# A minibinder against a cyanobacterial pentapeptide repeat protein

Our target is a pentapeptide repeat-containing protein from Cyanobacteriota.

Target sequence: MTRNKRNRWLAIALVSTPLLIATPAQAENPDHVLQLLSTGACARCDLQGADLQGAHLIGADLRGANLQSANLQSANLEGADLEGANLTSANLTDAYATNASFIKANLTNANLTNATVFHAQTTGATLRGINLAGAETAGSNLSVGGD

Starting binder: DEDYDGLSLEEKFERYKERLLIVLENELEEIEEENPDASPEELEEMKQEVIEFIAKVIEVRRETTLEEMAAQ

Predicted complex (target, then binder):
């Protein structure tokens, strides 16, 4: 046991957890998360369930990406291109998505509570169940959820 | 306001670039508003970083668009 003893103990602990073995494989692809954060370009990537809280994604190319159930809380998506992206059930609470494109994006059940979404392009987007409480949506052709 | 599906890849890129230049203007204004005590030199450094970042983002998307056009 002369090499990397600590990592061996961690690996054994993970393997000996039967519930983790029985759990379906995570859809999140760590290589795609790294690609997105390092290059700003991850079109058609698998980012399901990804933790992108507070991420700096200004102008990011996310066209057709799978962001289902991703955590984008407080992320800066200003000017990002999310054309055709799957944002079903994504957490966009407090996100900044001014000038973003959601053309043909699926925002079913997405949470945009307190998000800033001025002048976003939403043509063809699916907005069923979207939560816009406290969101600022001027110029985005979204239903404003608060009078 | 135009039919987005009818735009060429080049026209979609130009729309994207136009949006990013608006983003740049807004970020430059926020730098001044959020840093009222910064020196002119500090403000210029912050602004230059944003300018270079947005230019790089646009260039990456231009290269991607050229690849997409070649694949059509």
């Amino acid at each position: 046991m002369t090499r990397n003893k600590r990592n061996r103990w961690l690996a054994i602990a993970l393997v000996s957890t039967p519930l983790l073995i029985a759990t379906p494989a995570q859809a999140e692809n760590p290589d795609h998360v790294l690609q997105l954060l390092s290059t700003g370009a991850c079109a058609r990537c698998d980012l399901q369930g990804a933790d992108l809280q507070g991420a700096h994604l200004i102008g990011a190319d996310l066209r057709g990406a799978n962001l289902q159930s991703a955590n984008l809380q407080s992320a800066n998506l200003e000017g990002a291109d999310l054309e055709g992206a799957n944002l079903t059930s994504a957490n966009l609470t407090d996100a900044y998505a001014t000038n973003a494109s959601f053309i043909k994006a699926n925002l079913t059940n997405a949470n945009l509570t307190n998000a800033t979404v001025f002048h976003a392009q939403t043509t063809g987007a699916t907005l069923r169940g979207i939560n816009l409480a406290g969101a600022e949506t001027a110029g985005s052709n979204l239903s404003v959820g608060g009078d | 306001d135009e039919d987005y599906d009818g735009l060429s890849l080049e026209e979609k890129f130009e729309r994207y670039k136009e949006r990013l230049l608006i983003v740049l203007e807004n970020e430059l204004e926020e730098i001044e508003e959020e840093n009222p005590d910064a020196s002119p030199e500090e403000l210029e450094e912050m602004k230059q970083e944003v300018i270079e970042f947005i230019a790089k983002v646009i260039e990456v998307r231009r290269e991607t668009t050229l690849e997409e056009m070649a694949a059509q």

Every structure and every shift in binding here is a computed prediction, with no measurement to confirm it.

## Helix 2 and the target's loops

We begin with two binder mutations, L to I at position 20 and N to H at position 26. In the starting design, our reference, L20 rests against target G59 and G79, while N26 grazes target N99. If this variant is tested, it should come out behind the reference. I20 reaches only G79, H26 brushes target E78, and binder R19 loses a hydrogen bond to target Q121. Isoleucine branches nearer the backbone and may fit the glycines less well, though either mutation could be responsible.

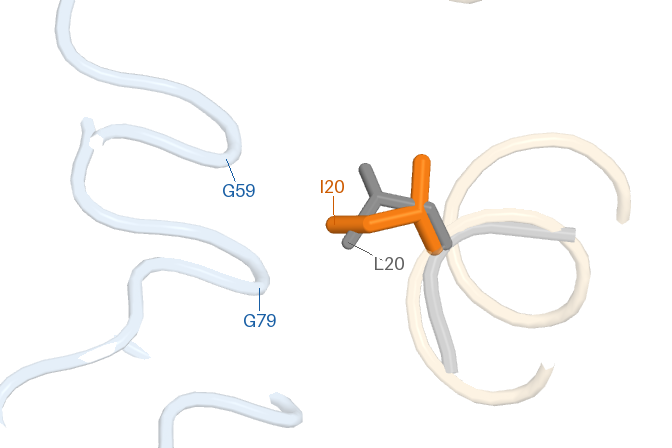
L to I at position 20 near target G59 and G79, with the old binder overlaid on the new pose (old side chain gray, new orange, target blue). Here and below, any dashes link polar atoms that lie close in one sampled model; the text counts only contacts that most of the models share.

Next, take R to L at position 19 with L to S at position 20. Binder R19 hydrogen-bonds to target Q121 and the backbone of G79 and N99, beside L20 on its glycines. Predicted binding strength seems far lower than for the reference. No reliable bound arrangement emerges. Presumably, giving up hydrogen-bond donors and nonpolar bulk together costs too much.

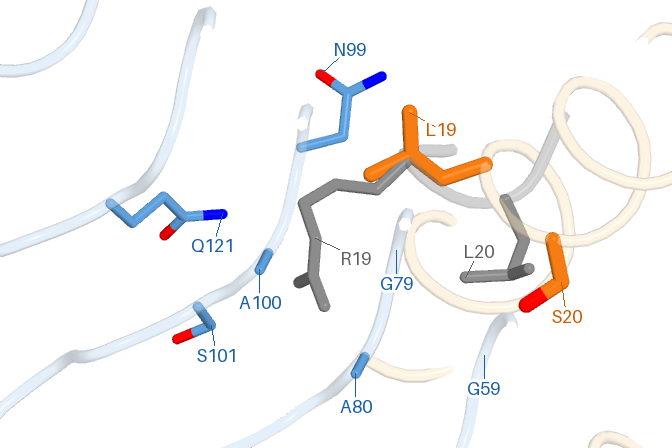
R to L at position 19 and L to S at position 20, near target G59, G79, N99 and Q121.

Now we combine Y to V at position 4 with R to Y at position 19. Y4, in binder helix 1, hydrogen-bonds to target E83 and leans on I103, while R19 holds the target's loop backbone. The prediction is a large regression from the reference, with the binder's placement uncertain. Tyrosine probably cannot copy arginine's spread of hydrogen bonds, but losing Y4 may also matter.

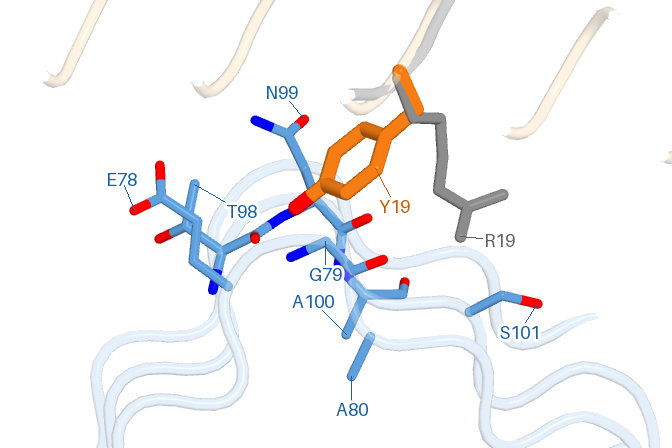
R to Y at position 19, overlaid on the earlier pose near target G79, A80 and N99.

## Around target R63 and E78

Over on helix 3, we try E to D at position 68, where the binder's glutamate forms a salt bridge with target R63. If tested, this should finish level with the reference, so we keep E68. D68 pairs with target R44 as well as R63, binder F53 meets target I12, and binder T64 hydrogen-bonds to target D61. The extra contacts bring no evident gain; either acid seems to suit these arginines.

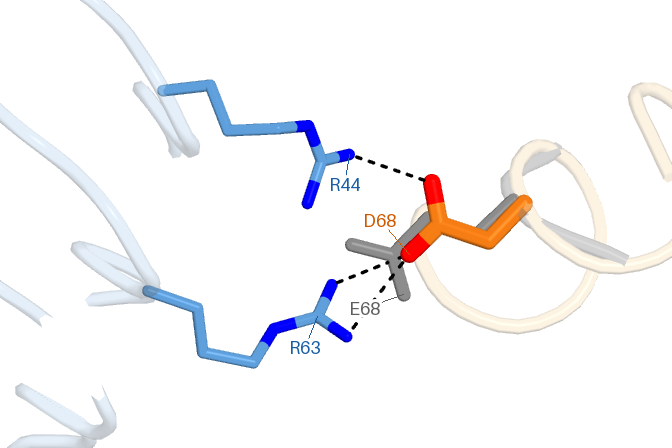
E to D at position 68 beside target R44 and R63, with the old binder overlaid on the new pose.

What about Y to Q at position 16, with R to H at position 19? Binder Y16 hydrogen-bonds to the backbone of target G59 and lies against D81, a helical turn from R19 and its backbone bonds. Computed binding looks much weaker than for the reference, and we get no dependable pose. Both replacements may be too short to reach their partners.

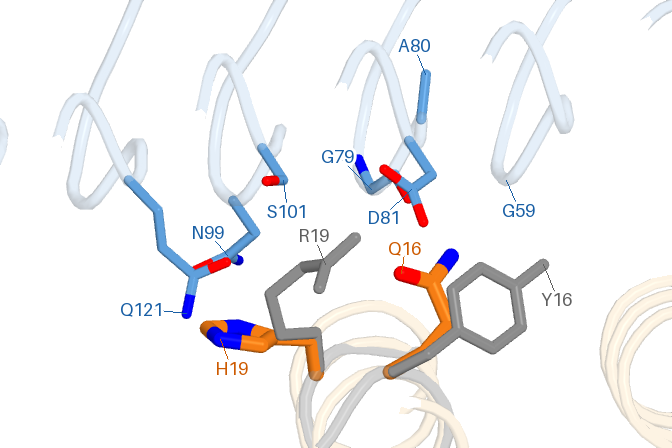
Y to Q at position 16 and R to H at position 19, overlaid on the earlier pose near target G59, G79, D81 and N99.

Consider G to A at position 6 with E to H at position 27. Binder G6 has no lasting target contact, and E27 sits near another acid, target E78. We get a predicted improvement, and this variant becomes the reference. H27 lies against E78 and hydrogen-bonds to it, while A6 still makes no steady contact. Binder R19 loses its bond to target Q121, and binder F53 leaves target H56. Relief of charge repulsion is a plausible reason, but alanine may also steady helix 1, and we cannot separate the two.

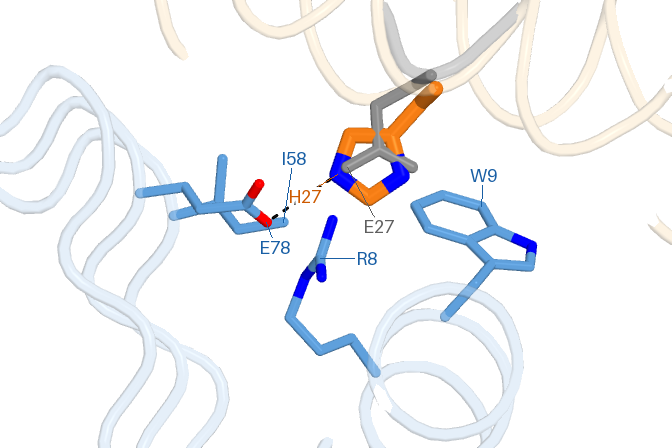
E to H at position 27 among target R8, W9, I58 and E78, with the old binder overlaid on the new pose.

One turn back comes V to N at position 23, where the binder's valine nestles against target E78 and N99. In a test, this should fall far behind the reference. N23 hydrogen-bonds to N99 but no longer touches E78. Burying an amide means stripping away its water, and the new bond probably fails to repay that cost and the lost packing.

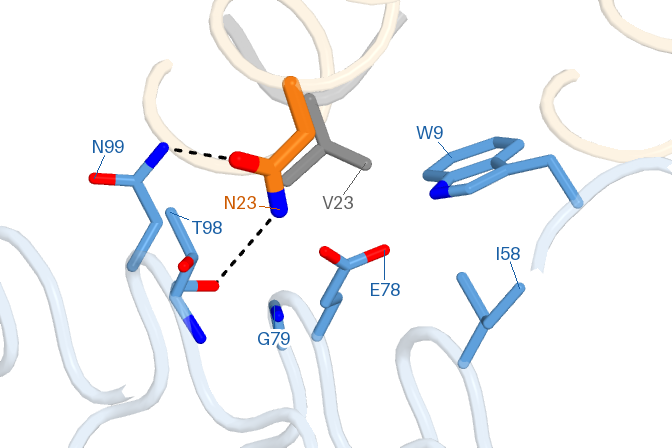
V to N at position 23 near target E78, G79 and N99.

## Helices 2 and 3 along the target

Our next variant has E to D at position 34 and T to I at position 64. Binder E34 rests on target R6, and T64 skims target D61 and R63. Predicted binding strength seems level with the reference, which stays. D34 only brushes target T2 and R6, and I64 lightly meets target A41, D61 and R63, suggesting that neither position bears much load.

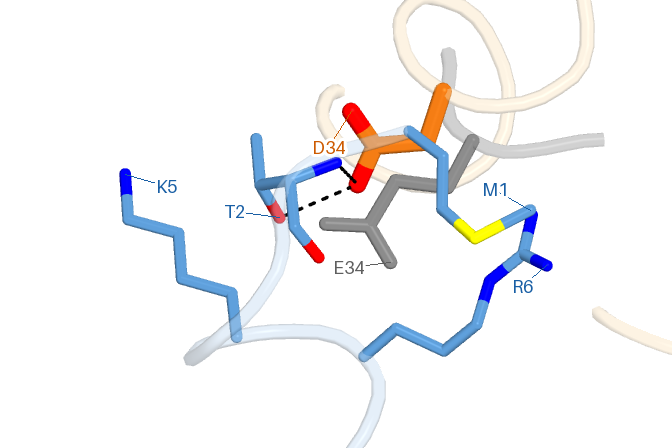
E to D at position 34 near target M1, T2, K5 and R6.

Then comes R to K at position 61. This binder arginine forms a salt bridge with target D81 while lying against the like-charged target R63. The prediction is essentially no change, and R61 stays. K61 keeps the bridge, remains near R63 and contacts target D61, which also gains a hydrogen bond from binder T64. Either positive side chain apparently serves.

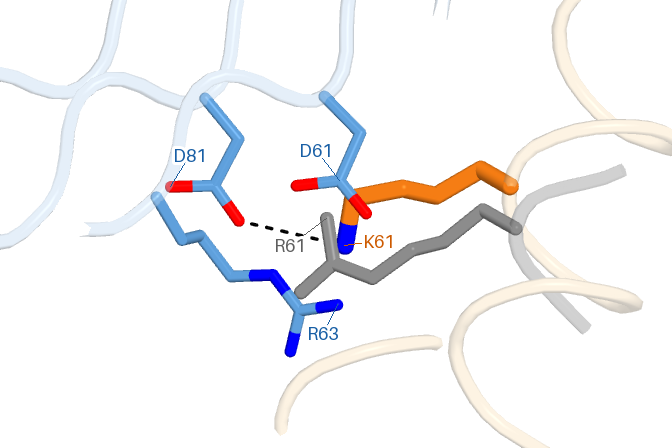
R to K at position 61 beside target D61, R63 and D81.

Now take E to D at position 33 with F to L at position 53. Binder E33 has no persistent partner, while F53 sits on target I58. If tested, the pair should roughly tie with the reference, so neither is kept. D33 remains unengaged, and L53 settles on target I12 instead. One hydrophobic contact may simply replace another.

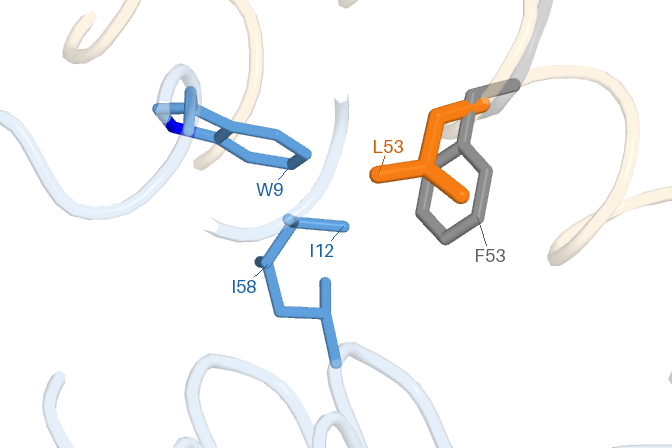
F to L at position 53 near target W9, I12 and I58.

Suppose we pair R to H at position 19 with V to N at position 23. In this reference, binder R19 bonds to the backbone of target G79, A80 and N99 and touches S101 and Q121; binder V23 meets target E78 and N99. Modelled binding appears far weaker than for the reference, with no trustworthy pose. Since N23 alone is already very costly, this says little about histidine's share.

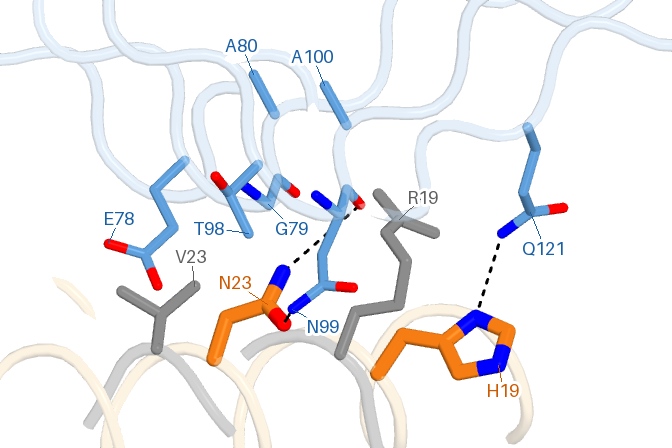
R to H at position 19 and V to N at position 23, near target E78, G79, A80 and N99.

Here are two charge reversals, R to D at position 61 and E to K at position 68. The original binder residues form salt bridges with target D81 and R63, respectively. The computed result is a steep regression from the reference, without a settled placement. Each mutation would face a former partner with its own charge, so repulsion is a likely cause, though we cannot apportion it.

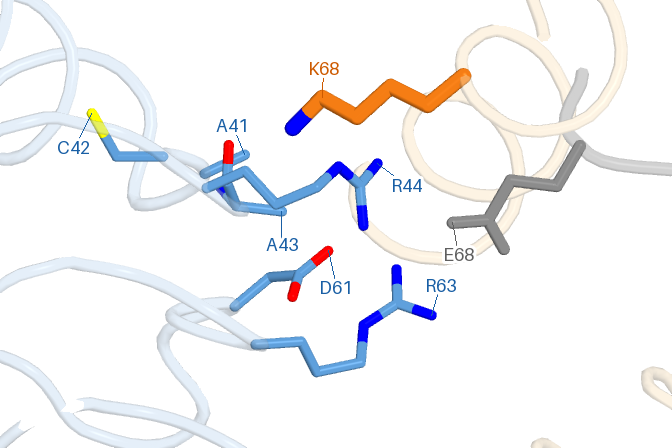
E to K at position 68, overlaid on the earlier pose near target R44, D61 and R63.

We turn to V to R at position 57, where the binder's valine touches target G59. If tested, this should come out ahead, and it becomes our reference. R57 keeps the G59 contact and hydrogen-bonds to the backbone of target I58, while binder F53 regains target H56. Arginine's long stem probably preserves the packing as its tip reaches a backbone oxygen.

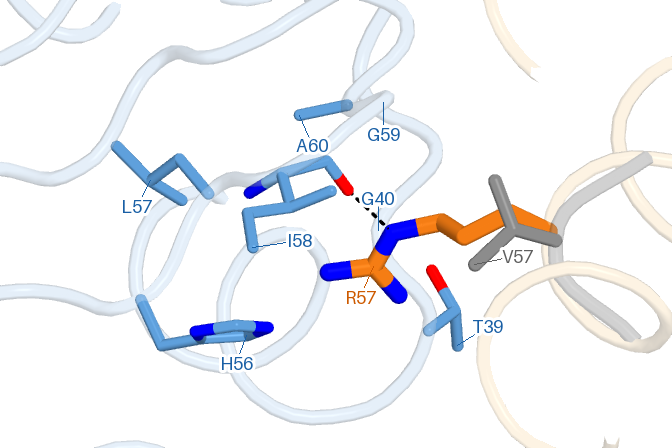
V to R at position 57 near target H56, I58 and G59.

## The centre and rim of the interface

Next are R to K at position 19 and E to L at position 49. Binder R19 bonds to the backbone of target G79, A80 and N99, and E49 just reaches target W9. Expected binding strength seems lower than for the reference. K19 only skims target N99, H119 and Q121, and L49 has no stable contact. Binder I31 and M46 now meet W9, but binder F53 loses target W9 and H56, and binder V23 loses N99. Positive charge alone may be insufficient at position 19, although L49 could contribute.

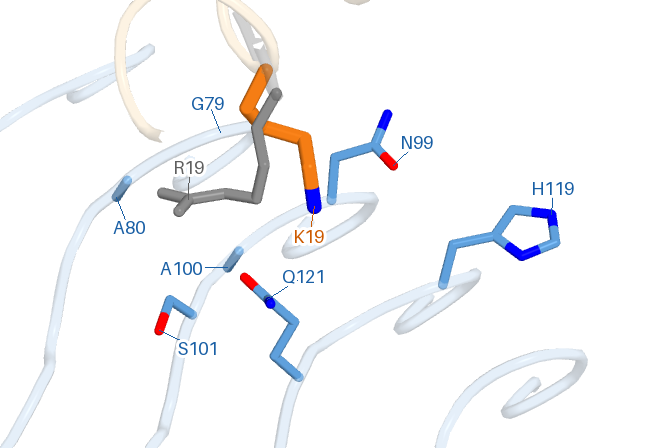
R to K at position 19 near target G79, A80, N99, H119 and Q121.

Now try T to R at position 64, where the binder's threonine lightly touches target D61 and R63. We see no real predicted change, and the reference stands. R64 merely grazes those residues and target A41, so it presumably finds no firm partner.

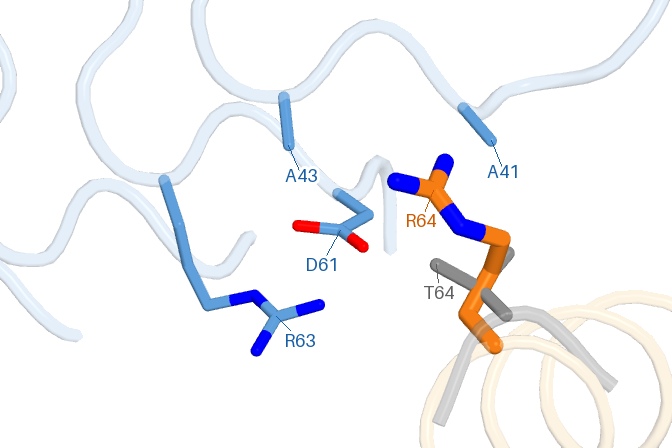
T to R at position 64 near target A41, A43, D61 and R63.

At the binder's N-terminus we have D to I at position 1, replacing a residue that rests on target T123. A test should put this level with the reference, so D1 stays. I1 scarcely reaches T123, which suggests that this contact matters little.

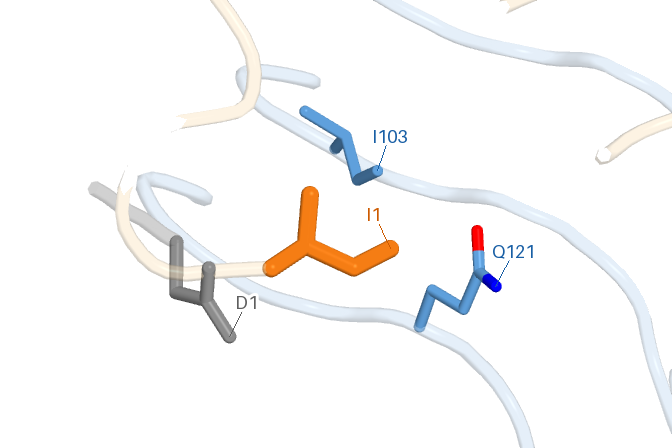
D to I at position 1 near target I103 and Q121, with the old binder overlaid on the new pose.

Take H to Y at position 27 with R to S at position 57. Binder H27 touches target W9 and hydrogen-bonds to E78, while R57 engages target I58 and G59. Predicted binding looks weaker than for the reference. Y27 hydrogen-bonds to target R8, N76 and E78 and presses against W9 and I58, but S57 hardly reaches I58. Losing arginine's backbone bond may outweigh the new contacts, though we never see tyrosine alone.

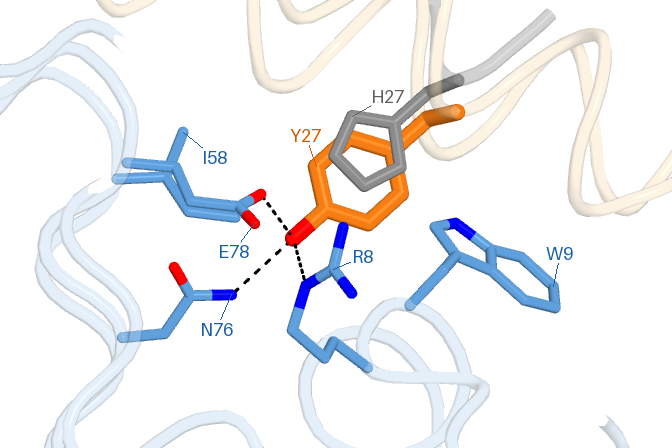
H to Y at position 27 among target R8, W9, I58, N76 and E78.

## What the target's surface asks of a binder

The best design overall carries G to A at position 6, E to H at position 27 and V to R at position 57. It is predicted to bind far better than the start, with a confidently modelled interface.

Final binder: DEDYDALSLEEKFERYKERLLIVLENHLEEIEEENPDASPEELEEMKQEVIEFIAKRIEVRRETTLEEMAAQ

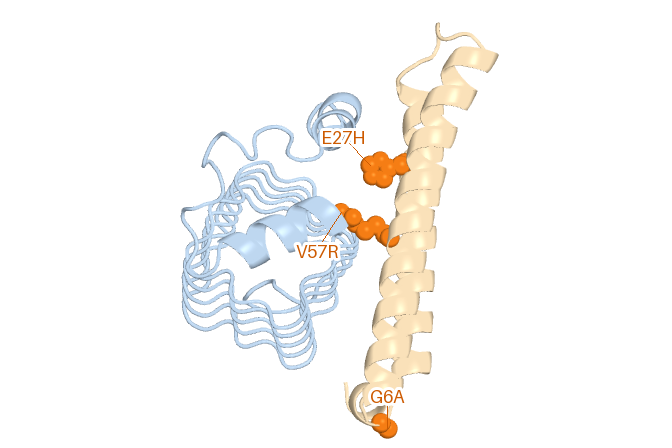
The final complex, with the target pale blue, the binder pale orange and the side chains that differ from the start as orange spheres.

So what do the predictions favor? Above all, they favor binder arginines that reach the target's loop backbone: R19 at G79, A80 and N99, and R57 at I58. The gain from R57 appears in isolation. Every variant replacing R19 falls behind, even with lysine, though each carries a second mutation.

Along binder helix 2, they favor nonpolar L20 over target G59 and G79, and compact V23 against target E78 and N99. Histidine at position 27, introduced together with A6, offers E78 a hydrogen bond in place of a like charge. The binder's aromatic residues complete the surface, with Y4 at target E83 and I103, Y16 at G59, and F53 at W9, H56 and I58, although leucine seems tolerated at position 53.

They also favor matched charges: a positive binder residue at position 61 for target D81, and an acid at position 68 for target R44 and R63. The mutations tried at binder positions 1, 33, 34 and 64 make little difference. What the predictions steer us away from is replacing R19, putting asparagine at position 23, reversing the charges at positions 61 and 68 together, and assuming that an added hydrogen bond must make a better design.